# Nanobody mutations against a NUDIX hydrolase

The target was a NUDIX hydrolase from the Terrabacteria group.

Target sequence: MTVRCIMVFLYKWQNGEPRYLLLKRNPKLGGYWQPVTGFIDEPETNRHAALRELTEETGIEEYERVTDPNHYFFFDMNGTSCSVSVLAVEVTDPPEIEISFEHTECKWLSYEEARQTLYWENNVETLDKLHQQLLAQGKH

Starting nanobody, numbered sequentially along the chain: QVQLQESGGGLVQAGGSLRLSCAVSGIEVILYKMYWYRQAPGKQRELVAIITTKGGTRYADSAKGRFTISRDNTKNTVYLQMDNLKPEDTAVYYCNARDGYVQYWGQGTQVTVSS

All structures and outcomes below were predicted by computation, and none was measured in an experiment.

## R98K+G100Q

Scoring of R98K+G100Q placed it above the starting nanobody in predicted binding. In CDR3, Gly100 had only grazed the target, whereas Gln100 lay against target Arg25 and hydrogen-bonded to target Arg25, Tyr32 and Gln34. Lys98 kept the arginine's packing on target Phe39 but gave up its salt bridge to Asp41. The new hydrogen bonds may have outweighed that loss, although neither mutation was tested alone. This mutant became the incumbent.

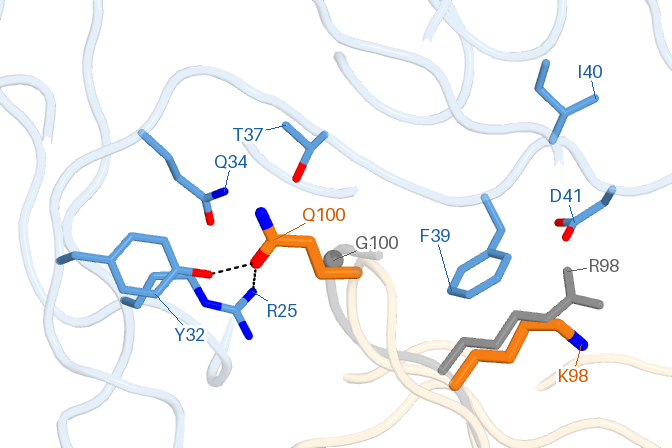
G100Q and R98K near target Arg25, Tyr32, Gln34, Phe39 and Asp41, with old side chains in gray, new ones in orange and target residues in blue. Throughout, dashed lines are the polar contacts of just the one model drawn; some don't hold up in repeat predictions, and the text doesn't count them.

## E28W+Y35H

The E28W+Y35H mutant was expected to bind far less avidly than the incumbent. Both mutations removed polar partners from CDR1: Glu28 had formed a salt bridge with target Lys28, and Tyr35 had hydrogen-bonded to and packed against target Asp41. Tryptophan cannot supply the charge, and histidine may have been too short to reach the aspartate. The mutant could not be placed reliably on the target, so its own contacts were unknown.

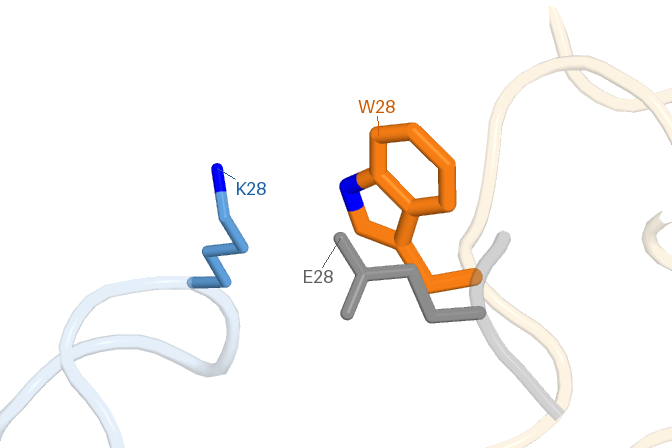
E28W beside target Lys28.

## L31S+Y35H

The L31S+Y35H mutant's affinity was estimated to be far lower than the incumbent's. Leu31 in CDR1 had rested against target Lys28 and Phe101, offering a nonpolar surface that a small, polar serine would largely remove. The tyrosine that bonded to target Asp41 was also replaced again. No dependable binding geometry emerged. Its presence in both this mutant and the previous one made Y35H a suspect, without clearing the accompanying mutations.

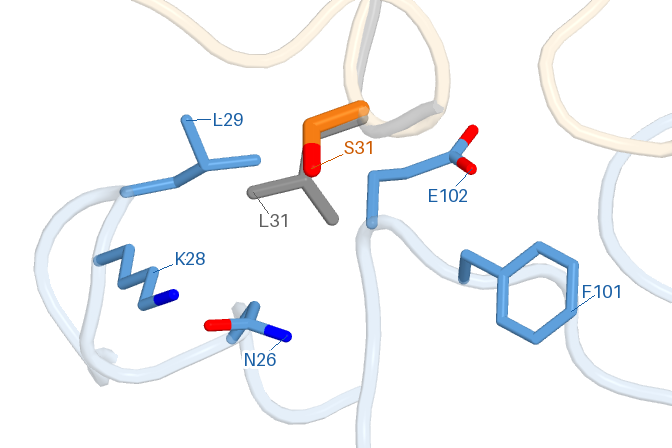
L31S, laid onto the earlier design's pose, with target Asn26, Lys28, Leu29 and Phe101.

## D99Q+Y101K

For the D99Q+Y101K mutant, predicted affinity fell relative to the incumbent. In CDR3, Tyr101 had packed against a largely hydrophobic patch on the target's strands, made of Cys5, Phe75, Met77, Cys82 and Val84. Lys101 kept only Phe75 of these and reached target Trp120, and its charged, flexible chain probably suited the patch less than a ring did. Meanwhile, Gln99 reduced the salt bridge with target Arg25 to a hydrogen bond, and binder Lys33 lost its pairing with target Glu56.

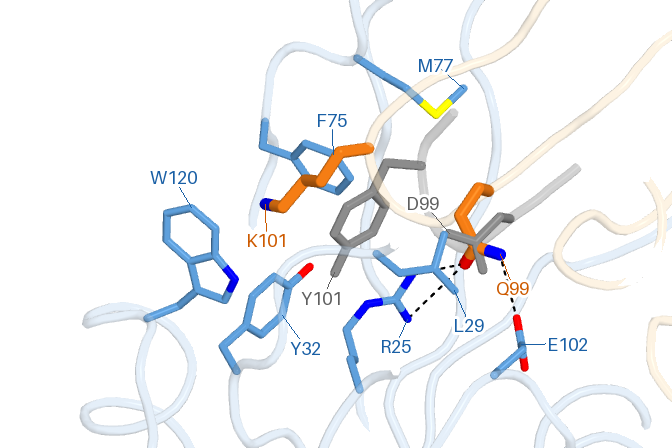
Y101K and D99Q with target Arg25, Leu29, Phe75, Met77 and Trp120.

## E28D+D99T+Q100G

Computed binding put E28D+D99T+Q100G above the incumbent. In CDR3, Thr99 exchanged the aspartate's salt bridge with target Arg25 for hydrogen bonds to both Arg25 and Glu102, while staying against Leu29. A neutral hydroxyl may fit between these opposite charges better than a carboxylate does. In CDR1, the shorter Asp28 kept the salt bridge to target Lys28 but no longer packed against it.

The return to Gly100 erased the glutamine's hydrogen bonds, which were evidently dispensable in this combination, and binder Tyr101 regained its original contact with target Thr37. The new incumbent carried E28D+R98K+D99T relative to the start.

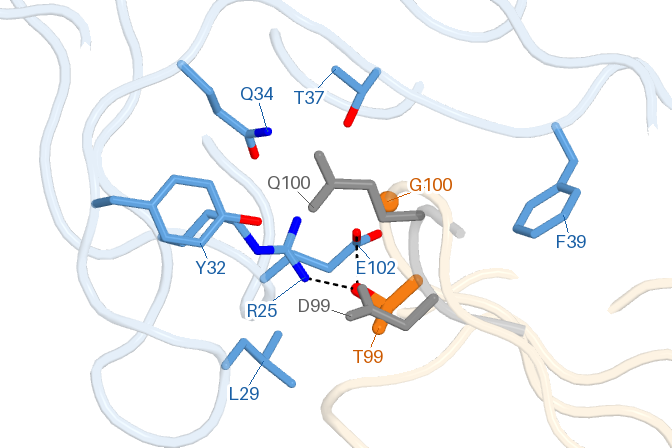
Q100G and D99T with target Arg25, Leu29, Tyr32, Gln34 and Glu102.

## K54Y+T99I

The K54Y+T99I mutant was predicted to bind much less avidly than the incumbent. Lys54 in CDR2 had hydrogen-bonded to the target backbone at Glu56 and Glu98, and Thr99 in CDR3 had linked target Arg25 and Glu102. Isoleucine branches like threonine but lacks the hydroxyl, so it could have left those charged groups poorly satisfied. With no trustworthy model of the complex, this remained an inference, and the tyrosine may also have contributed.

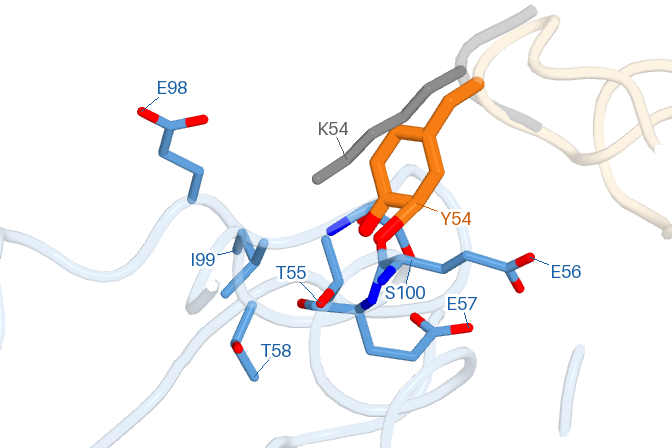
K54Y with target Glu56, Glu98, Ile99 and Ser100.

## I50K+Y101F

The affinity of I50K+Y101F was estimated to be higher than that of the incumbent. Ile50 in CDR2 had scarcely reached target Asp41, but Lys50 formed salt bridges with Asp41 and Glu56, despite lying near the positive Arg52. Binder Lys33 also gained a salt bridge to target Glu57, while binder Arg58 lost its own to Asp41.

In CDR3, Phe101 retained the tyrosine's packing on target Cys5, Thr37, Phe75 and Val84 and added Met7. Either change could plausibly have helped, since one brought a cation to an acidic surface and the other took a hydroxyl out of a hydrophobic patch. Both were carried forward in the new incumbent.

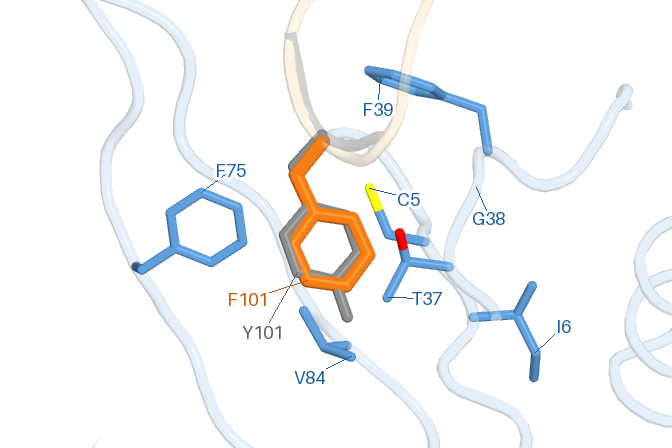
Y101F with target Cys5, Thr37, Phe75 and Val84.

## Y35K+F101L

For Y35K+F101L, modelled affinity dropped sharply from that of the incumbent. Lys35 in CDR1 made a salt bridge to target Asp41 in place of the tyrosine's hydrogen bond and packing. Leu101 in CDR3 still met target Cys5, Thr37 and Phe75 and added Gly38, but lost Met7 and Val84. A new charge pair apparently could not compensate for giving up the aromatic side chains at these positions.

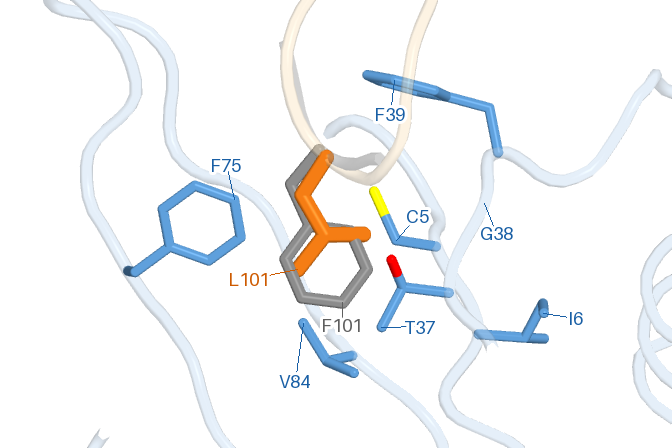
F101L with target Cys5, Thr37, Gly38, Phe75 and Val84.

## D28E+F101W

Scoring left D28E+F101W about level with the incumbent in predicted binding. Trp101 kept the phenylalanine's contacts, extended to target Gly38 and Phe73, and hydrogen-bonded to the backbone of Ile6, although neighbouring binder Val102 came away from target Met77. Glu28 added packing to the salt bridge with target Lys28. The hydrophobic patch thus seemed to have room for a larger ring, but the extra contacts brought no clear gain, and the incumbent was retained.

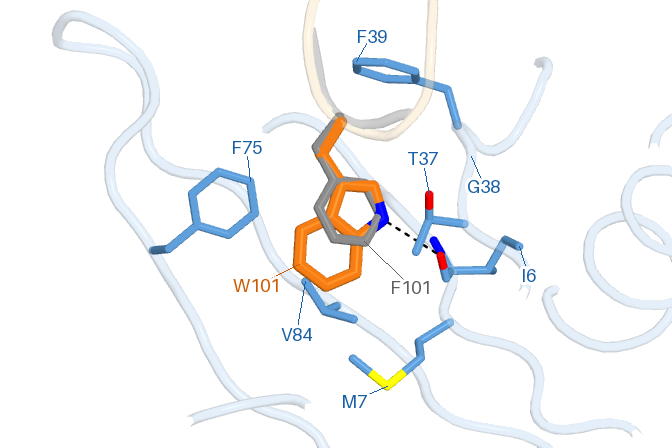
F101W with target Ile6, Met7, Gly38, Phe75 and Val84.

## L31F+T53K+G100A

The L31F+T53K+G100A mutant was expected to bind far more weakly than the incumbent. Phe31 touched the same target residues as the leucine had, and Ala100, like glycine, made only glancing contact. In CDR2, Lys53 gained salt bridges to target Glu57 and Glu102 but lost the threonine's packing and backbone hydrogen bond at target Phe101.

Nearby, binder Lys33 parted from target Glu57, binder Thr52 from target Glu56, and binder Lys54 from the backbone of target Glu98. The added lysine may have disrupted an existing polar network, though the extra bulk at the other mutated positions could also have mattered.

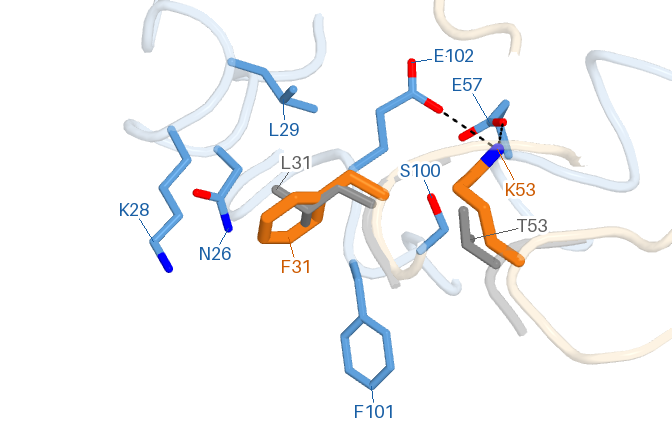
L31F and T53K with target Asn26, Lys28, Leu29, Glu57, Phe101 and Glu102.

## Y35H+K98E

The Y35H+K98E mutant's affinity was estimated to be lower than the incumbent's. His35 made no lasting contact with the target, so the tyrosine's hold on Asp41 was gone. Glu98 in CDR3 still packed against target Phe39 and even hydrogen-bonded to its backbone, but brought a negative charge close to target Asp41 and Glu53. Repulsion there and the missing tyrosine were both plausible costs.

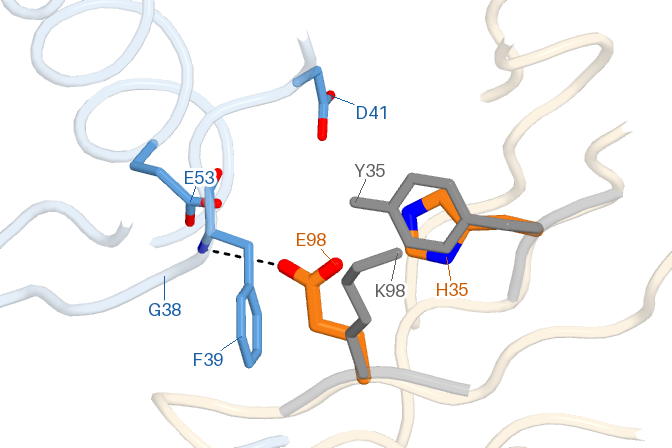
K98E and Y35H with target Gly38, Phe39, Asp41 and Glu53.

## Y35P+K50L+T99I

For Y35P+K50L+T99I, predicted affinity fell far below the incumbent's. The mutations stripped a polar group from each CDR: the Tyr35 hydroxyl facing target Asp41, the Lys50 charge paired with Asp41 and Glu56, and the Thr99 hydroxyl between target Arg25 and Glu102. Nonpolar replacements cannot make those bonds, and proline might also have distorted the nanobody's backbone. The modelled complex was too uncertain to show what replaced the old contacts.

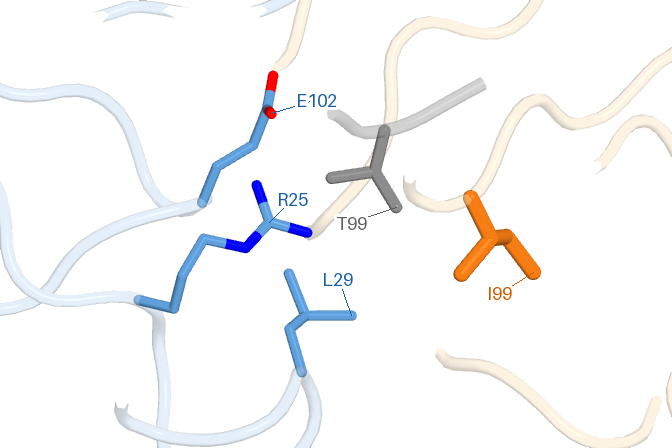
T99I, laid onto the earlier design's pose, with target Arg25, Leu29 and Glu102.

## L31I+Y32N+K33E

Computed binding placed L31I+Y32N+K33E far below the incumbent. Lys33 in CDR1 had formed salt bridges with Glu53, Glu56 and Glu57 on a target helix. Glu33 instead faced those residues, and target Glu102, with a like charge, which made this reversal the likeliest cause. Asn32 also lost the tyrosine's packing on target Leu29, whereas Ile31 preserved the leucine's contacts.

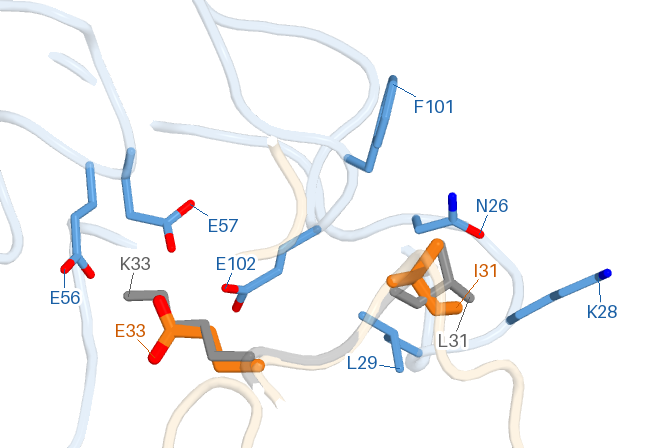
L31I and K33E with target Lys28, Leu29, Glu56, Glu57, Phe101 and Glu102.

## K50R+K54Y

The K50R+K54Y mutant was predicted to bind less avidly than the incumbent. In CDR2, Arg50 kept the salt bridge to target Glu56 and remained near Arg52, but no longer paired with Asp41. Tyr54 moved the backbone hydrogen bond from target Glu98 to Ile99 and lay along target Ile99, Ser100 and Phe101. The broader packing may not have made up for the lost salt bridge, or for removing a positive charge near an acidic surface.

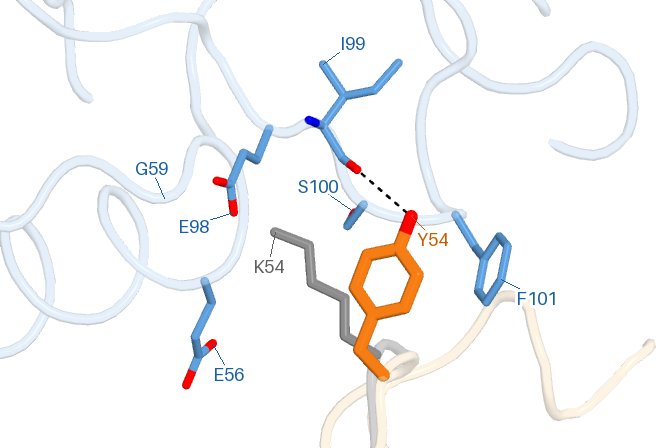
K54Y with target Glu98, Ile99, Ser100 and Phe101.

## D28S+L31I+K54R

The affinity of D28S+L31I+K54R was estimated to be close to that of the incumbent. Ser28 let go of target Lys28, and Ile31 again matched the leucine's contacts. Arg54 kept the lysine's interactions, adding a salt bridge to target Glu98 and hydrogen bonds to the target backbone at Thr55 and Glu56. Gains and losses may have cancelled, or these contacts may have counted for little. The mutations were not carried forward.

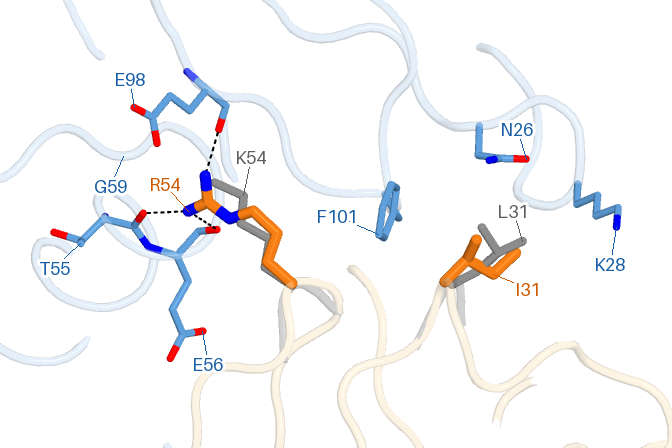
K54R and L31I with target Asn26, Lys28, Thr55, Glu56, Glu98 and Phe101.

## K50I+T99Q

For K50I+T99Q, computed affinity declined steeply relative to the incumbent. Restoring Ile50 removed the lysine's salt bridges to target Asp41 and Glu56. Binder Lys33 and Arg58 took up Asp41, but Lys33 lost target Glu57. Gln99 reproduced the threonine's contacts with target Arg25, Leu29 and Glu102. The contacts therefore pointed toward the loss of Lys50, although ordering a longer, more flexible glutamine could have carried its own cost.

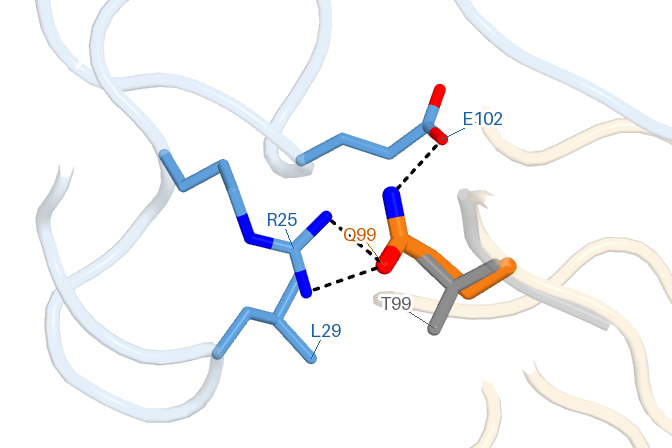
T99Q with target Arg25, Leu29 and Glu102.

## D28V+K54N

Scoring put D28V+K54N roughly level with the incumbent in predicted affinity. Val28 only brushed target Lys28, where the aspartate had formed a salt bridge. Asn54 stayed against target Ser100 but lost the hydrogen bond to the backbone of Glu98. Since no new contacts appeared in compensation, both lost interactions were probably minor. The incumbent stayed in place.

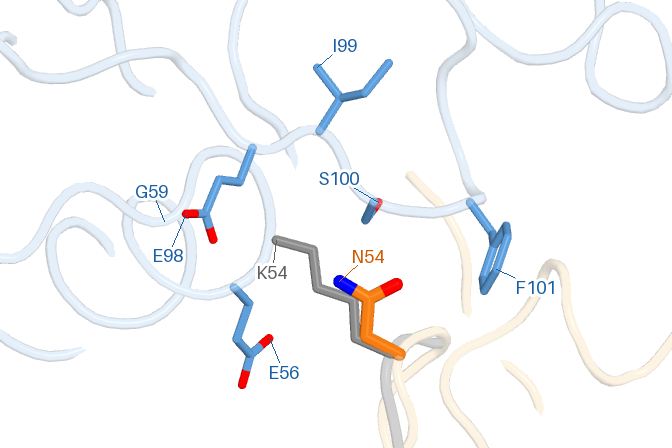
K54N with target Glu56, Glu98, Ile99 and Ser100.

## E28D+I50K+R98K+D99T+Y101F

The best design overall was the incumbent established by I50K+Y101F, which also carried E28D+R98K+D99T. It was predicted to bind far better than the starting nanobody, and its interface was modelled with confidence.

Final sequence: QVQLQESGGGLVQAGGSLRLSCAVSGIDVILYKMYWYRQAPGKQRELVAKITTKGGTRYADSAKGRFTISRDNTKNTVYLQMDNLKPEDTAVYYCNAKTGFVQYWGQGTQVTVSS

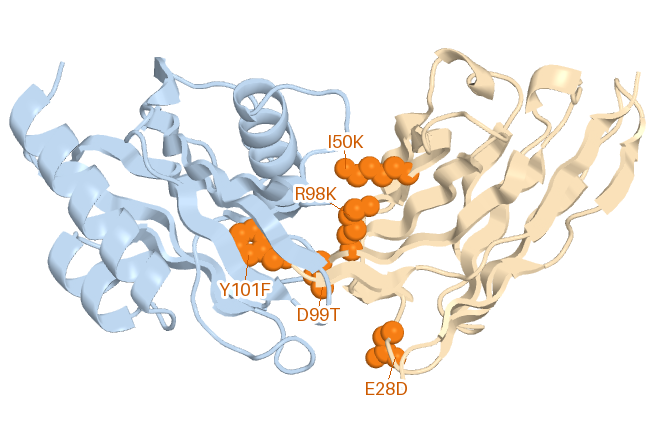
The whole final complex, with the target in pale blue, the nanobody in pale orange and side chains that differ from the start as orange spheres.

The predictions favored a binder that met the target's acidic surface with well-placed positive charge: Lys33 against target Glu53, Glu56 and Glu57, and Lys50 against target Asp41 and Glu56. They also favored an aromatic ring at binder position 101, with phenylalanine or tryptophan covering target Cys5, Met7, Phe75 and Val84, and a small hydrogen-bonding side chain, Thr99, between target Arg25 and Glu102. Binder Tyr35 appeared worth keeping against target Asp41, since every mutant that replaced it lost predicted affinity.

In support, leucine or isoleucine at binder position 31 covered target Leu29 and Phe101, binder Thr53 bonded to the target backbone, and binder Lys98 lay on target Phe39. Binder positions 28 and 54 accepted several side chains, although mutants with a large aromatic at either fared poorly.

Because mutations always came in combination, these preferences remained inferences. The predictions argued against acidic residues at binder positions 33 and 98, nonpolar residues at 50 and 99, lysine or leucine at 101, and added charge pairs that came at the expense of existing packing and hydrogen bonds.